# Reshaping a nanobody against a helix-turn-helix protein

The target is an HTH cro/C1-type domain-containing protein from Thermoplasmata, and the sequence used here may represent just one domain. The site is mostly helical, with neighbouring loops, and mixes hydrophobic surface with charged side chains. The binder is a nanobody (VHH). Every structure and binding effect described here is predicted by computation, and none is measured.

Target sequence: MTFKTPCEKIVWNLLPAIRRELAISLINKQKLSQKEVAEKLGISEAAVSRYINGKRGGLGILKNEKVKNQIDKSAKKIINGNEEIVIKETCQVCKLLQTNEILIDIA

Starting nanobody: QVQLQESGGGLVQAGGSLRLSCAASGSTDSIDVSGWYRQAPGKEREFVAGIIGKFFTLYADSVKGRFTISRDNAKNTVYLQMNSLKPEDTAVYYCAVKLDDDGYGFGPGPEYFDYWGQGTQVTVSS

Structure prediction before any mutation:
């Protein structure tokens, strides 16, 4: 129940961008439907639609190849995972963004 | 529009428990983040707990291990189970929601939330 990762304090700012990129990877590379993505990520189908059909891309986190590769790797693990896997994989992306000198443009 | 109604506050002795409820009505399909804030006399409103989507819960350090946030999507209701209450938990408790993300960040500050309830008083006697 509790979000218990090293990135807990900063997840507020990063979670929307991470969710967006995971959703895109799950649909485009793993071929899940929007309904399946919603179930896997624990969000509504409306939220999935808004993430993937938004006005702009996310916060530019895929500009970095390490982040891009981690997103795709995490999406693969989420397919066969439960909510614990989703939390763990989200934290892996968050940690990569924070601890490997990868900057996130937040306007 | 979303309207929020808190309930479950009251007077309780230190060490006791209370369960707050926040019922949401209106355009609730768009809600992504639900949170609880509190404001003690003479202090600024502070974040207590939040639930993001179905899975992600966050807590202020001062309440970790004692408070639990949960959601019942069928009732559009968010709960805050408060155990091992202390006099410093005395405050007006507010629920708040943020509608769907569009890829922008959000934070624990009150400026990130779109709709607020009227508040419910919790008083913990020593």
């Amino acid at each position: 129940m509790t979000f218990k990762t090293p990135c807990e304090k900063i997840v507020w700012n990063l979670l929307p961008a991470i969710r967006r990129e995971l959703a895109i990877s799950l649909i485009n590379k793993q071929k899940l439907s929007q309904k399946e993505v919603a179930e896997k990520l624990g969000i509504s189908e409306a939220a999935v639609s808004r993430y993937i059909n938004g006005k702009r891309g996310g916060l530019g986190i895929l500009k970095n190849e390490k982040v891009k590769n981690q997103i795709d790797k995490s999406a693969k693990k989420i397919i066969n995972g439960n909510e614990e896997i989703v939390i763990k994989e989200t934290c892996q992306v968050c940690k990569l963004l924070q601890t490997n000198e990868i900057l996130i443009d937040i306007a | 529009q979303v309207q929020l109604q808190e309930s479950g506050g009251g007077l309780v002795q230190a060490g006791g428990s209370l369960r707050l409820s926040c019922a949401a009505s209106g355009s609730t399909d768009s809600i992504d983040v639900s949170g609880w804030y509190r404001q003690a006399p003479g202090k600024e409103r502070e974040f207590v707990a939040g639930i993001i989507g179905k899975f992600f819960t966050l807590y202020a350090d001062s309440v970790k291990g004692r408070f639990t946030i949960s959601r019942d999507n069928a009732k559009n209701t968010v709960y805050l189970q408060m155990n091992s209450l202390k006099p410093e938990d005395t405050a007006v408790y507010y629920c708040a929601v943020k509608l769907d993300d569009d890829g922008y960040g959000f934070g624990p500050g009150p400026e990130y939330f779109d709709y607020w309830g009227q508040g419910t008083q919790v008083t913990v006697s020593s």

Residues are numbered sequentially along each chain, without an antibody numbering scheme. At the start, the binder's Val33, Phe47, Ile52, Leu58, Phe106, Pro108 and Phe113 gather around target Trp12. In the binder's second binding loop, CDR2, Phe55 and Phe56 lie against a patch that includes target Ile87. Binder Asp32, Lys64 and Asp100 form salt bridges with target Arg19, Glu8 and Arg50, respectively.

Each round makes substitutions in the best binder so far, the incumbent, and is judged against it.

## Round 1

Do p.Phe106Tyr and p.Pro108Leu affect how the nanobody binds? They seem to: predicted binding weakens.

In the incumbent, both CDR3 residues rest on target Trp12, and Phe106 also meets target Leu15 and Pro16. The variant cannot be placed reliably, so its contacts offer no explanation. Losing proline may loosen the loop, but the two substitutions are not tested separately. Neither is kept.

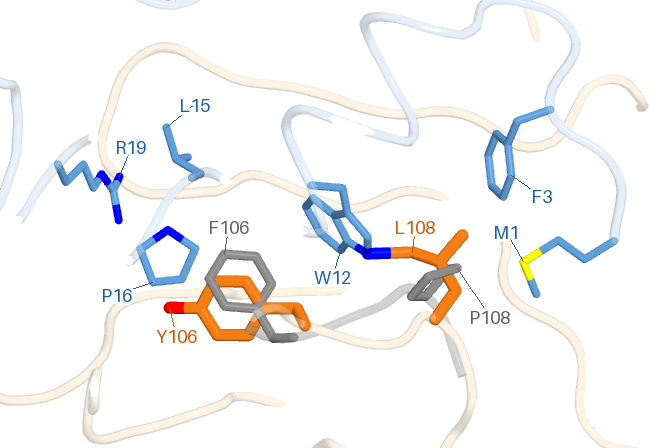
The sites of p.Phe106Tyr and p.Pro108Leu near target Trp12, Leu15 and Pro16, with old side chains in gray, new ones in orange and target residues in blue. Here and below, any dashes link polar atoms that lie close in one sampled model; a bond that most other predictions lack is treated as absent in the text.

## Round 2

Is binding gained or reduced with p.Ile52Glu, p.Gly53Thr and p.Gly107Thr? Reduced, according to the prediction, so the starting design stays.

Binder Ile52 touches target Trp12 and Leu15, while the two glycines only graze the target. No dependable arrangement emerges for the variant. A carboxylate may be poorly suited to that hydrophobic surface, and branched threonines may crowd the loops.

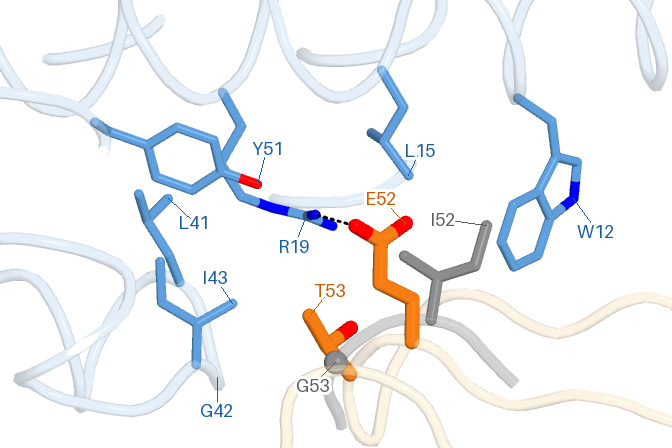
A view of p.Ile52Glu and p.Gly53Thr beside target Trp12, Leu15, Arg19 and Gly42.

## Round 3

True or false: p.Ile52Ala with p.Gly105Phe would cost the nanobody some binding? False; it is predicted to gain binding.

In CDR3, Gly105 only skims target Pro16, whereas Phe105 lies against target Asn13 and Ile106. In CDR2, the smaller Ala52 keeps target Trp12 but gives up Leu15. Binder Phe47 also leaves target Trp12, and binder Leu58 leaves target Val11. The surface covered by the new ring plausibly outweighs these losses, although either substitution could contribute. Both are carried forward.

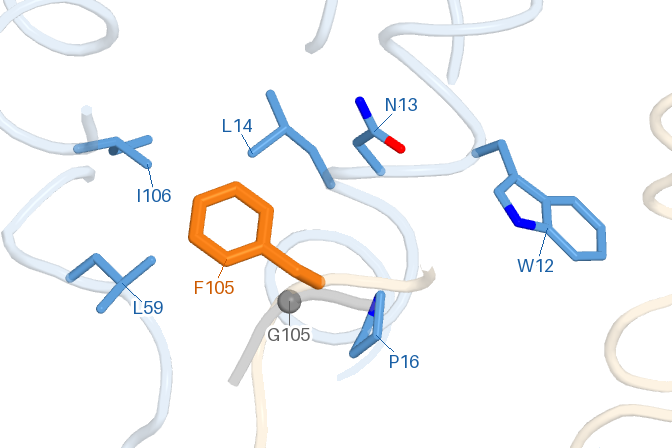
The site of p.Gly105Phe with target Asn13, Leu14, Pro16 and Ile106.

## Round 4

Is complex formation favoured or disfavoured by p.Phe56Ala, p.Phe105Leu and p.Phe106Lys? Strongly disfavoured in the prediction, and the incumbent stands.

Binder Phe56 covers target Val11, Leu15, Val86, Ile87 and Thr90. Binder Phe105 meets target Asn13 and Ile106, while binder Phe106 spans target Trp12, Leu15 and Pro16. The variant's position is uncertain, but removing all three rings probably strips away much of the hydrophobic fit.

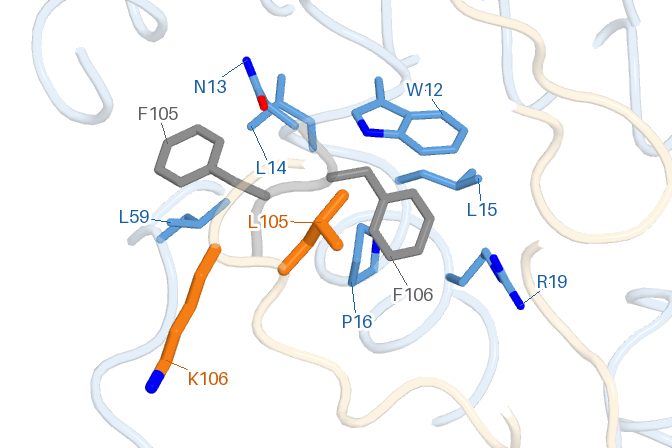
A close-up of p.Phe105Leu and p.Phe106Lys near target Trp12, Asn13, Leu15 and Pro16.

## Round 5

Do p.Leu58Tyr, p.Asp100Gln and p.Phe105Tyr weaken the interaction? No, the modelled interaction is essentially unaffected.

The binder shifts. Its residue 58 keeps target Trp12 and trades Glu8 and Lys9 for Leu15. Binder Gln100 touches target Arg50 without the former salt bridge, and binder Tyr105 adds target Leu14. Meanwhile, binder Asp32 switches its salt bridge from target Arg19 to Arg50. Gains and losses appear to cancel, and the incumbent remains.

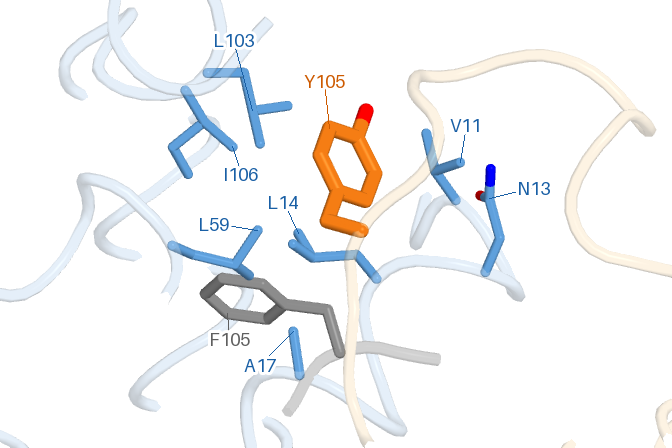
The site of p.Phe105Tyr near target Asn13, Leu14 and Ile106, with the old binder laid onto the new pose.

## Round 6

How would you categorise p.Leu58Met with p.Phe106Leu: affinity-enhancing, affinity-reducing or affinity-neutral? Affinity-reducing, as computed, so neither is kept.

Binder Leu58 lies along target Glu8, Lys9 and Trp12. Binder Phe106 combines ring packing with a backbone hydrogen bond to target Asn13. The variant yields no trustworthy complex, though leucine at 106 may cover target Trp12, Leu15 and Pro16 less well than phenylalanine does.

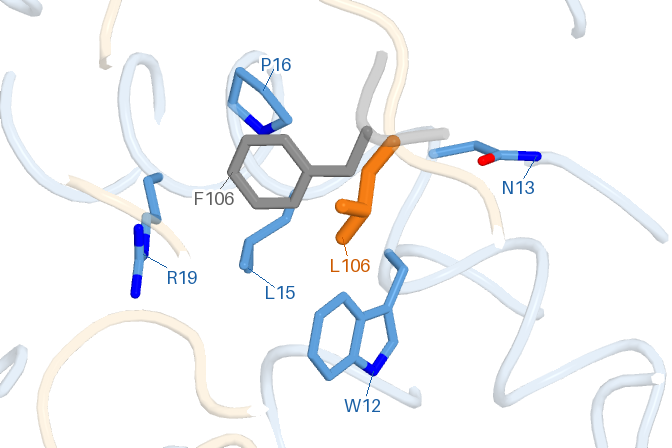
A view of p.Phe106Leu beside target Trp12, Leu15 and Pro16.

## Round 7

Do p.Asp32Phe, p.Phe56Leu and p.Gly103Asp make a difference to binding? They seem to: predicted binding weakens sharply, and the incumbent stays.

Phenylalanine cannot reproduce the salt bridge from CDR1 Asp32 to target Arg19. Leucine offers less surface than binder Phe56, and Asp103 puts a charge where glycine brushes target Pro16. Any of these could hurt, and the new contacts are too uncertain to distinguish them.

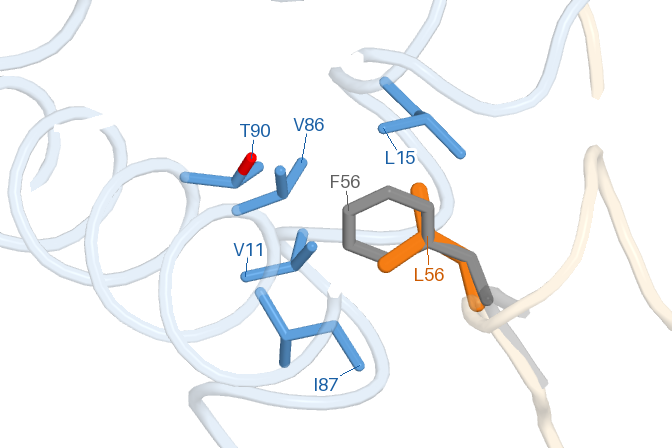
The site of p.Phe56Leu near target Leu15, Ile87 and Thr90, with the variant laid onto the earlier design's pose.

## Round 8

Is binding gained or reduced with p.Asp32Gln and p.Gly50Tyr? Greatly reduced, the prediction says, and both are dropped.

Neutral glutamine removes the binder charge that pairs with target Arg19. In CDR2, Gly50 sits just within reach of target Trp12, where tyrosine may be too bulky. Both explanations are inferences, since the variant finds no convincing placement.

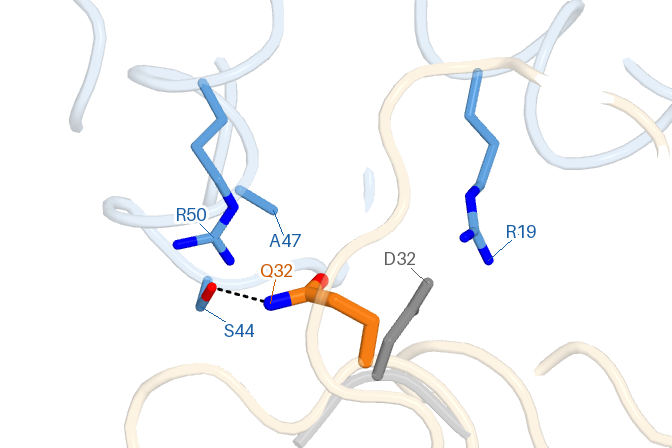
A close-up of p.Asp32Gln with target Arg19, Ser44, Ala47 and Arg50.

## Round 9

True or false: p.Gly103Ala with p.Tyr104Phe would cost some binding? False; predicted binding is retained at about the same level.

Binder Ala103, like the glycine, hardly engages target Pro16. Binder Phe104 keeps the tyrosine's contact with target Leu59 but loses Ile106. The tyrosine hydroxyl appears to matter little in this setting. With no clear gain, the incumbent remains.

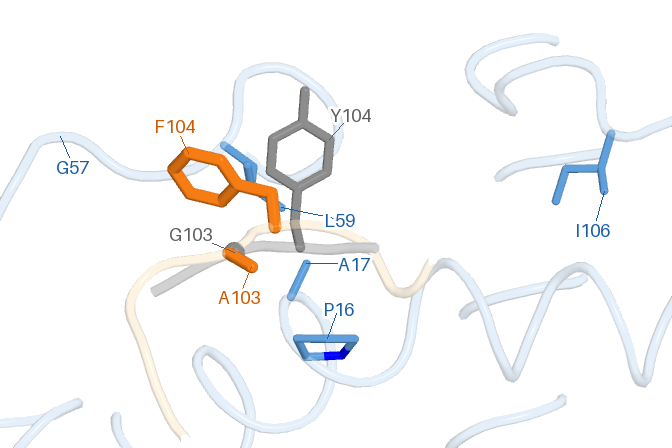
The sites of p.Tyr104Phe and p.Gly103Ala near target Pro16, Leu59 and Ile106.

## Round 10

Is complex formation favoured or disfavoured by p.Lys54Arg and p.Phe106Tyr? Favoured, as modelled, and both enter the incumbent.

Binder Arg54 retains the lysine's backbone hydrogen bond to target Gly42, and reaches target Glu39 with a salt bridge and a hydrogen bond to its backbone. Binder Tyr106 preserves the phenylalanine's contacts and adds a hydrogen bond to target Arg19. Nearby, binder Tyr104 gains target Ala17, while binder Phe105 loses target Asn13.

Both substitutions add polar contacts to an existing fit, so either may help. The result also suggests that p.Pro108Leu is the liability in round 1, although the backgrounds differ.

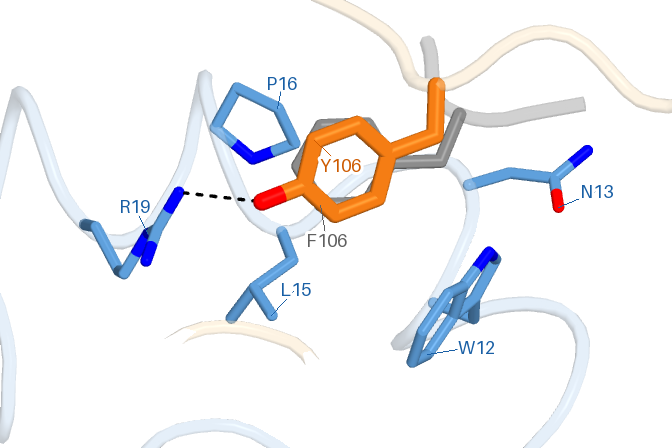
A view of p.Phe106Tyr with target Trp12, Asn13, Pro16 and Arg19.

## Round 11

Do p.Phe55Leu and p.Thr57Phe weaken the interaction? Yes, the predicted interaction is far weaker, and neither is kept.

Binder Phe55 connects target Leu41 and Gly42 with Glu83, Val86 and Ile87; leucine reaches only the latter group. Binder residue 57, previously at the fringe of target Glu8 and Trp12, now meets target Lys4. The binder shifts, gaining a hydrogen bond to target Tyr51 but losing packing elsewhere, including that of its Phe56 against target Val86. The pair seems to unseat CDR2.

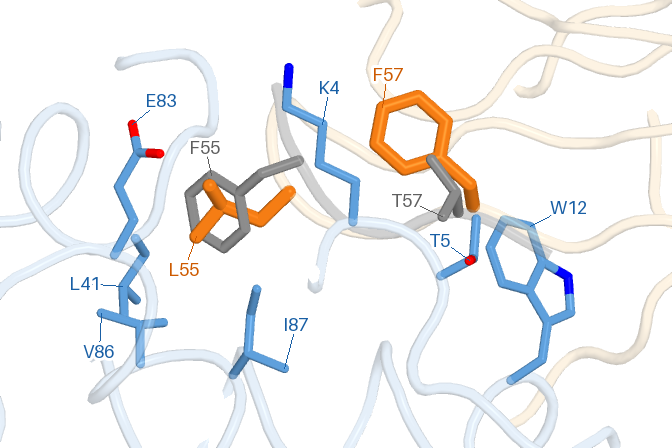
The sites of p.Phe55Leu and p.Thr57Phe with target Lys4, Leu41, Val86 and Ile87.

## Round 12

Would you class p.Thr57Phe with p.Tyr104Asp as affinity-enhancing, affinity-reducing or affinity-neutral? Strongly affinity-reducing, by prediction, so the incumbent holds.

In the incumbent, Tyr104 lies against target Ala17, Arg20, Arg56 and Leu59, and hydrogen-bonds to the backbones of target Ala17 and Gly57. Here Asp104 makes only glancing contact, and binder Tyr106 loses its bond to target Arg19. Binder Phe57 reaches target Met1. The looser CDR3 may explain the drop, but neither substitution is isolated.

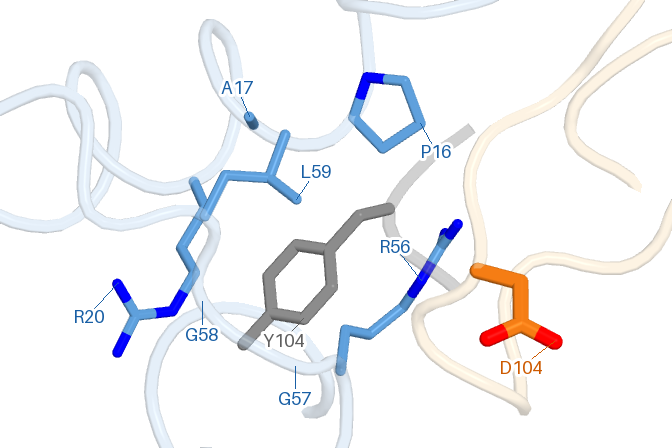
A close-up of p.Tyr104Asp near target Pro16, Ala17, Arg20 and Arg56.

## Round 13

Do p.Phe55Leu and p.Tyr104Asp affect binding when paired? They seem to: computed binding falls steeply, and the incumbent is unchanged.

Binder Leu55 loses the phenylalanine's contact with target Ile87, and of the tyrosine's partners, binder Asp104 retains only target Leu59. Binder Phe56, Leu58 and Asp100 also lose packing. The damage appears spread across CDR2 and CDR3, so it cannot be assigned to one position.

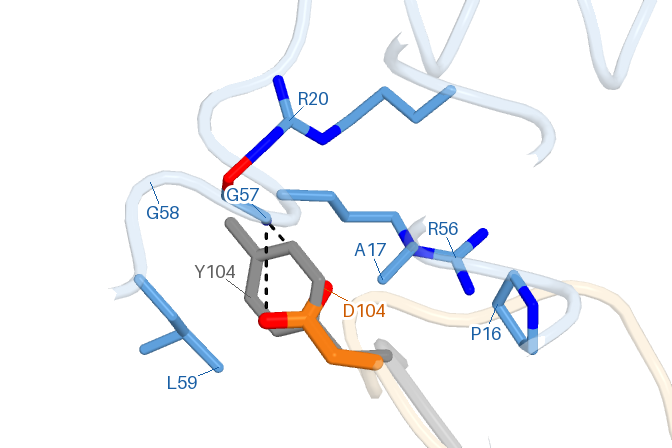
The site of p.Tyr104Asp with target Ala17, Gly57 and Leu59.

## Round 14

Is binding gained or reduced with p.Asp100Val, p.Tyr104Asp and p.Tyr112Asn? Gained, in the prediction, and all three are carried forward.

This time binder Asp104 forms a salt bridge with target Arg20, while keeping the backbone bond to target Ala17 and packing against Ala17 and Leu59. Binder Val100 gives up the salt bridge with target Arg50 but still rests on it and on Ala47. Binder residue 112 has no lasting target contact in either form, and binder Asp29 gains a backbone hydrogen bond to target Ser44.

Compared with rounds 12 and 13, Asp104 has different company: binder Phe55 and Thr57 are intact, and the nearby negative charge at 100 is gone. Either difference might let the aspartate settle.

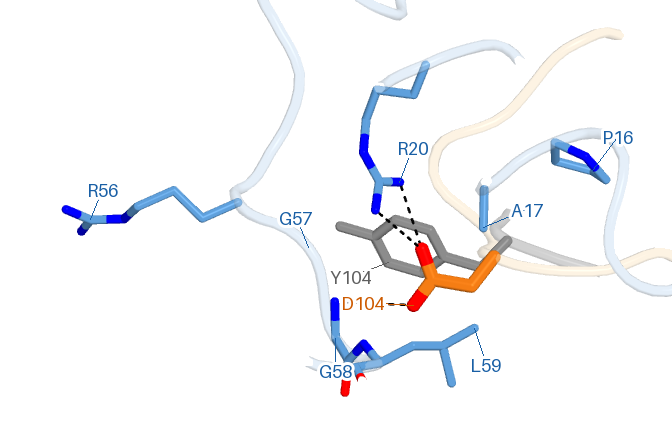
A view of p.Tyr104Asp beside target Ala17, Arg20 and Leu59.

## Round 15

True or false: p.Asp29Trp with p.Thr57Pro would cost the nanobody some binding? True; a large loss is predicted, and both are discarded.

In CDR1, Trp29 keeps the backbone bond to target Ser44 and adds packing against target Ala46. Binder Pro57, like threonine, scarcely meets the target, and binder Phe56 gains a backbone bond to target Trp12. These contacts do not explain the loss. Proline may strain CDR2, but that is conjecture.

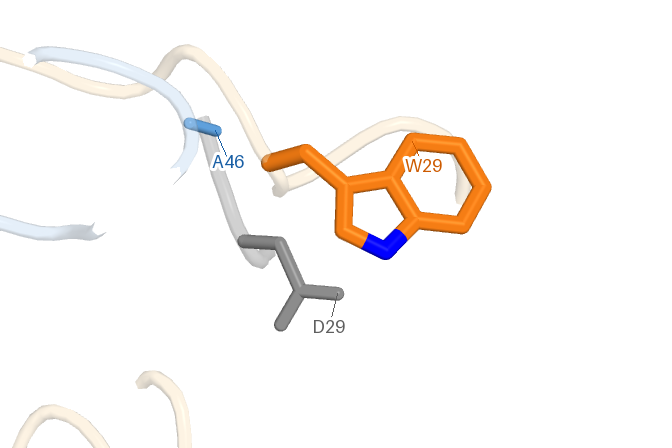
A close-up of p.Asp29Trp beside target Ala46.

## Round 16

Is complex formation favoured or disfavoured by p.Val33Ala, p.Phe56Ser and p.Gly103Pro? Heavily disfavoured, as computed, leaving the incumbent in place.

Binder Val33 touches target Trp12, and binder Phe56 covers target Leu15, Ile87 and Thr90. Smaller side chains probably leave those surfaces poorly filled, while proline may distort CDR3 near target Pro16 and Arg20. How the variant would sit remains unresolved.

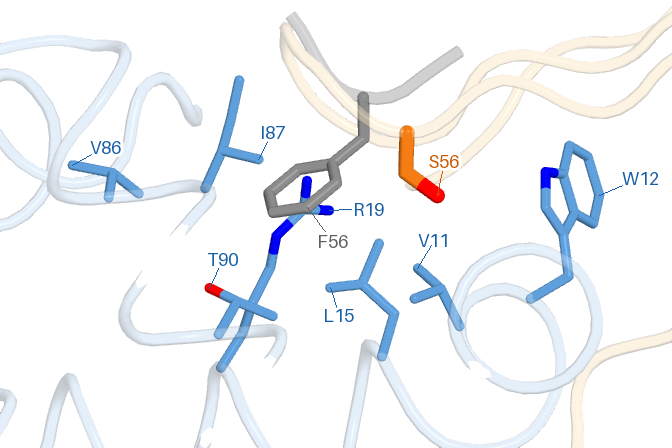
The site of p.Phe56Ser with target Leu15, Ile87 and Thr90.

## Round 17

Do p.Phe55Tyr and p.Phe56Leu weaken the interaction? Yes, the modelled interaction weakens greatly, and neither is adopted.

Binder Tyr55 keeps the ring's packing and adds hydrogen bonds to the backbones of target Lys40 and Leu41. Binder Leu56 loses target Thr90. The whole binder shifts, picking up target Tyr51, while its Asp104 loses the bonds to target Ala17 and Arg20. The added hydrogen bonds apparently cannot make up for the disturbed fit.

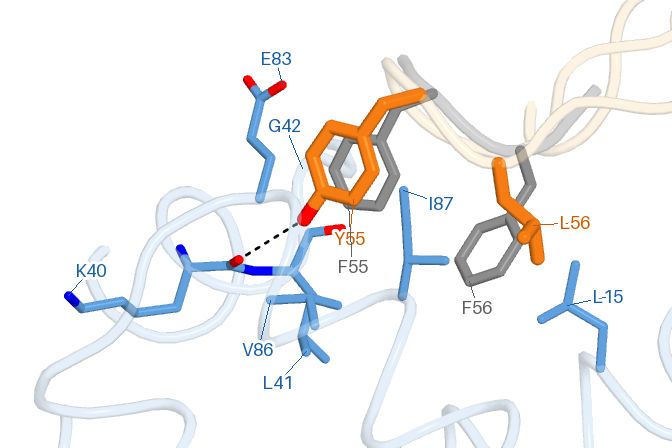
A view of p.Phe55Tyr and p.Phe56Leu near target Lys40, Leu41, Ile87 and Thr90.

## Round 18

Is the combination of p.Leu58Met, p.Asp104Ile and p.Tyr106Trp affinity-enhancing, affinity-reducing or affinity-neutral? Strongly affinity-reducing, by prediction, so the incumbent stays.

Binder Met58 keeps target Trp12 but loses Glu8 and Lys9. Binder Ile104 meets target Leu59 and Ile106, without the aspartate's bonds to target Ala17 and Arg20. Binder Trp106 loses target Trp12 and Arg19, and the salt bridge from binder Asp102 to target Arg50 disappears. Losing these polar links to the target's arginines probably contributes.

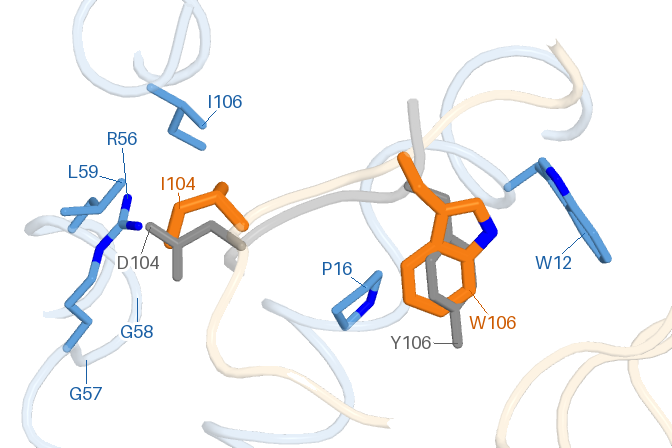
The sites of p.Asp104Ile and p.Tyr106Trp with target Trp12, Pro16, Leu59 and Ile106.

## What this target wants from a binder

The best design overall comes from round 14 and is predicted to bind far better than the start, with a confidently modelled interface. It carries p.Ile52Ala, p.Lys54Arg, p.Asp100Val, p.Tyr104Asp, p.Gly105Phe, p.Phe106Tyr and p.Tyr112Asn.

Final nanobody: QVQLQESGGGLVQAGGSLRLSCAASGSTDSIDVSGWYRQAPGKEREFVAGIAGRFFTLYADSVKGRFTISRDNAKNTVYLQMNSLKPEDTAVYYCAVKLVDDGDFYGPGPENFDYWGQGTQVTVSS

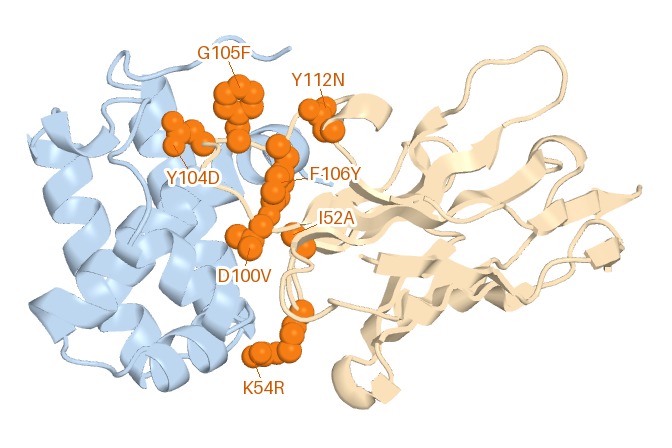
The whole final complex, with the target in pale blue, the binder in pale orange and side chains that differ from the start as orange spheres.

Because substitutions always arrive in groups, preferences at single positions are inferences. In CDR2, the predictions favour phenylalanine at both 55 and 56, covering the patch formed by target Leu15, Leu41, Val86, Ile87 and Thr90. Around target Trp12, they favour modest hydrophobic side chains: binder Val33, Ala52 and Leu58. In CDR3, they favour an aromatic ring at 105 against target Asn13 and Leu14, and tyrosine at 106, which both packs against target Trp12 and hydrogen-bonds to target Arg19.

Around this core, the predictions favour complementary charges. Binder Asp32, Asp102 and Asp104 pair with target Arg19, Arg50 and Arg20, respectively, and binder Lys64 pairs with target Glu8. Asp104 appears in an improved design only alongside Val100 and Asn112. Arginine at binder position 54 supplies the reach to bond with the backbone of target Glu39.

The predictions disfavour every tested combination that replaces binder Asp32, Phe55, Phe56, Thr57 or Pro108, or that puts leucine, lysine or tryptophan at binder position 106. They favour keeping the aromatic core seated and adding polar contacts that leave it undisturbed.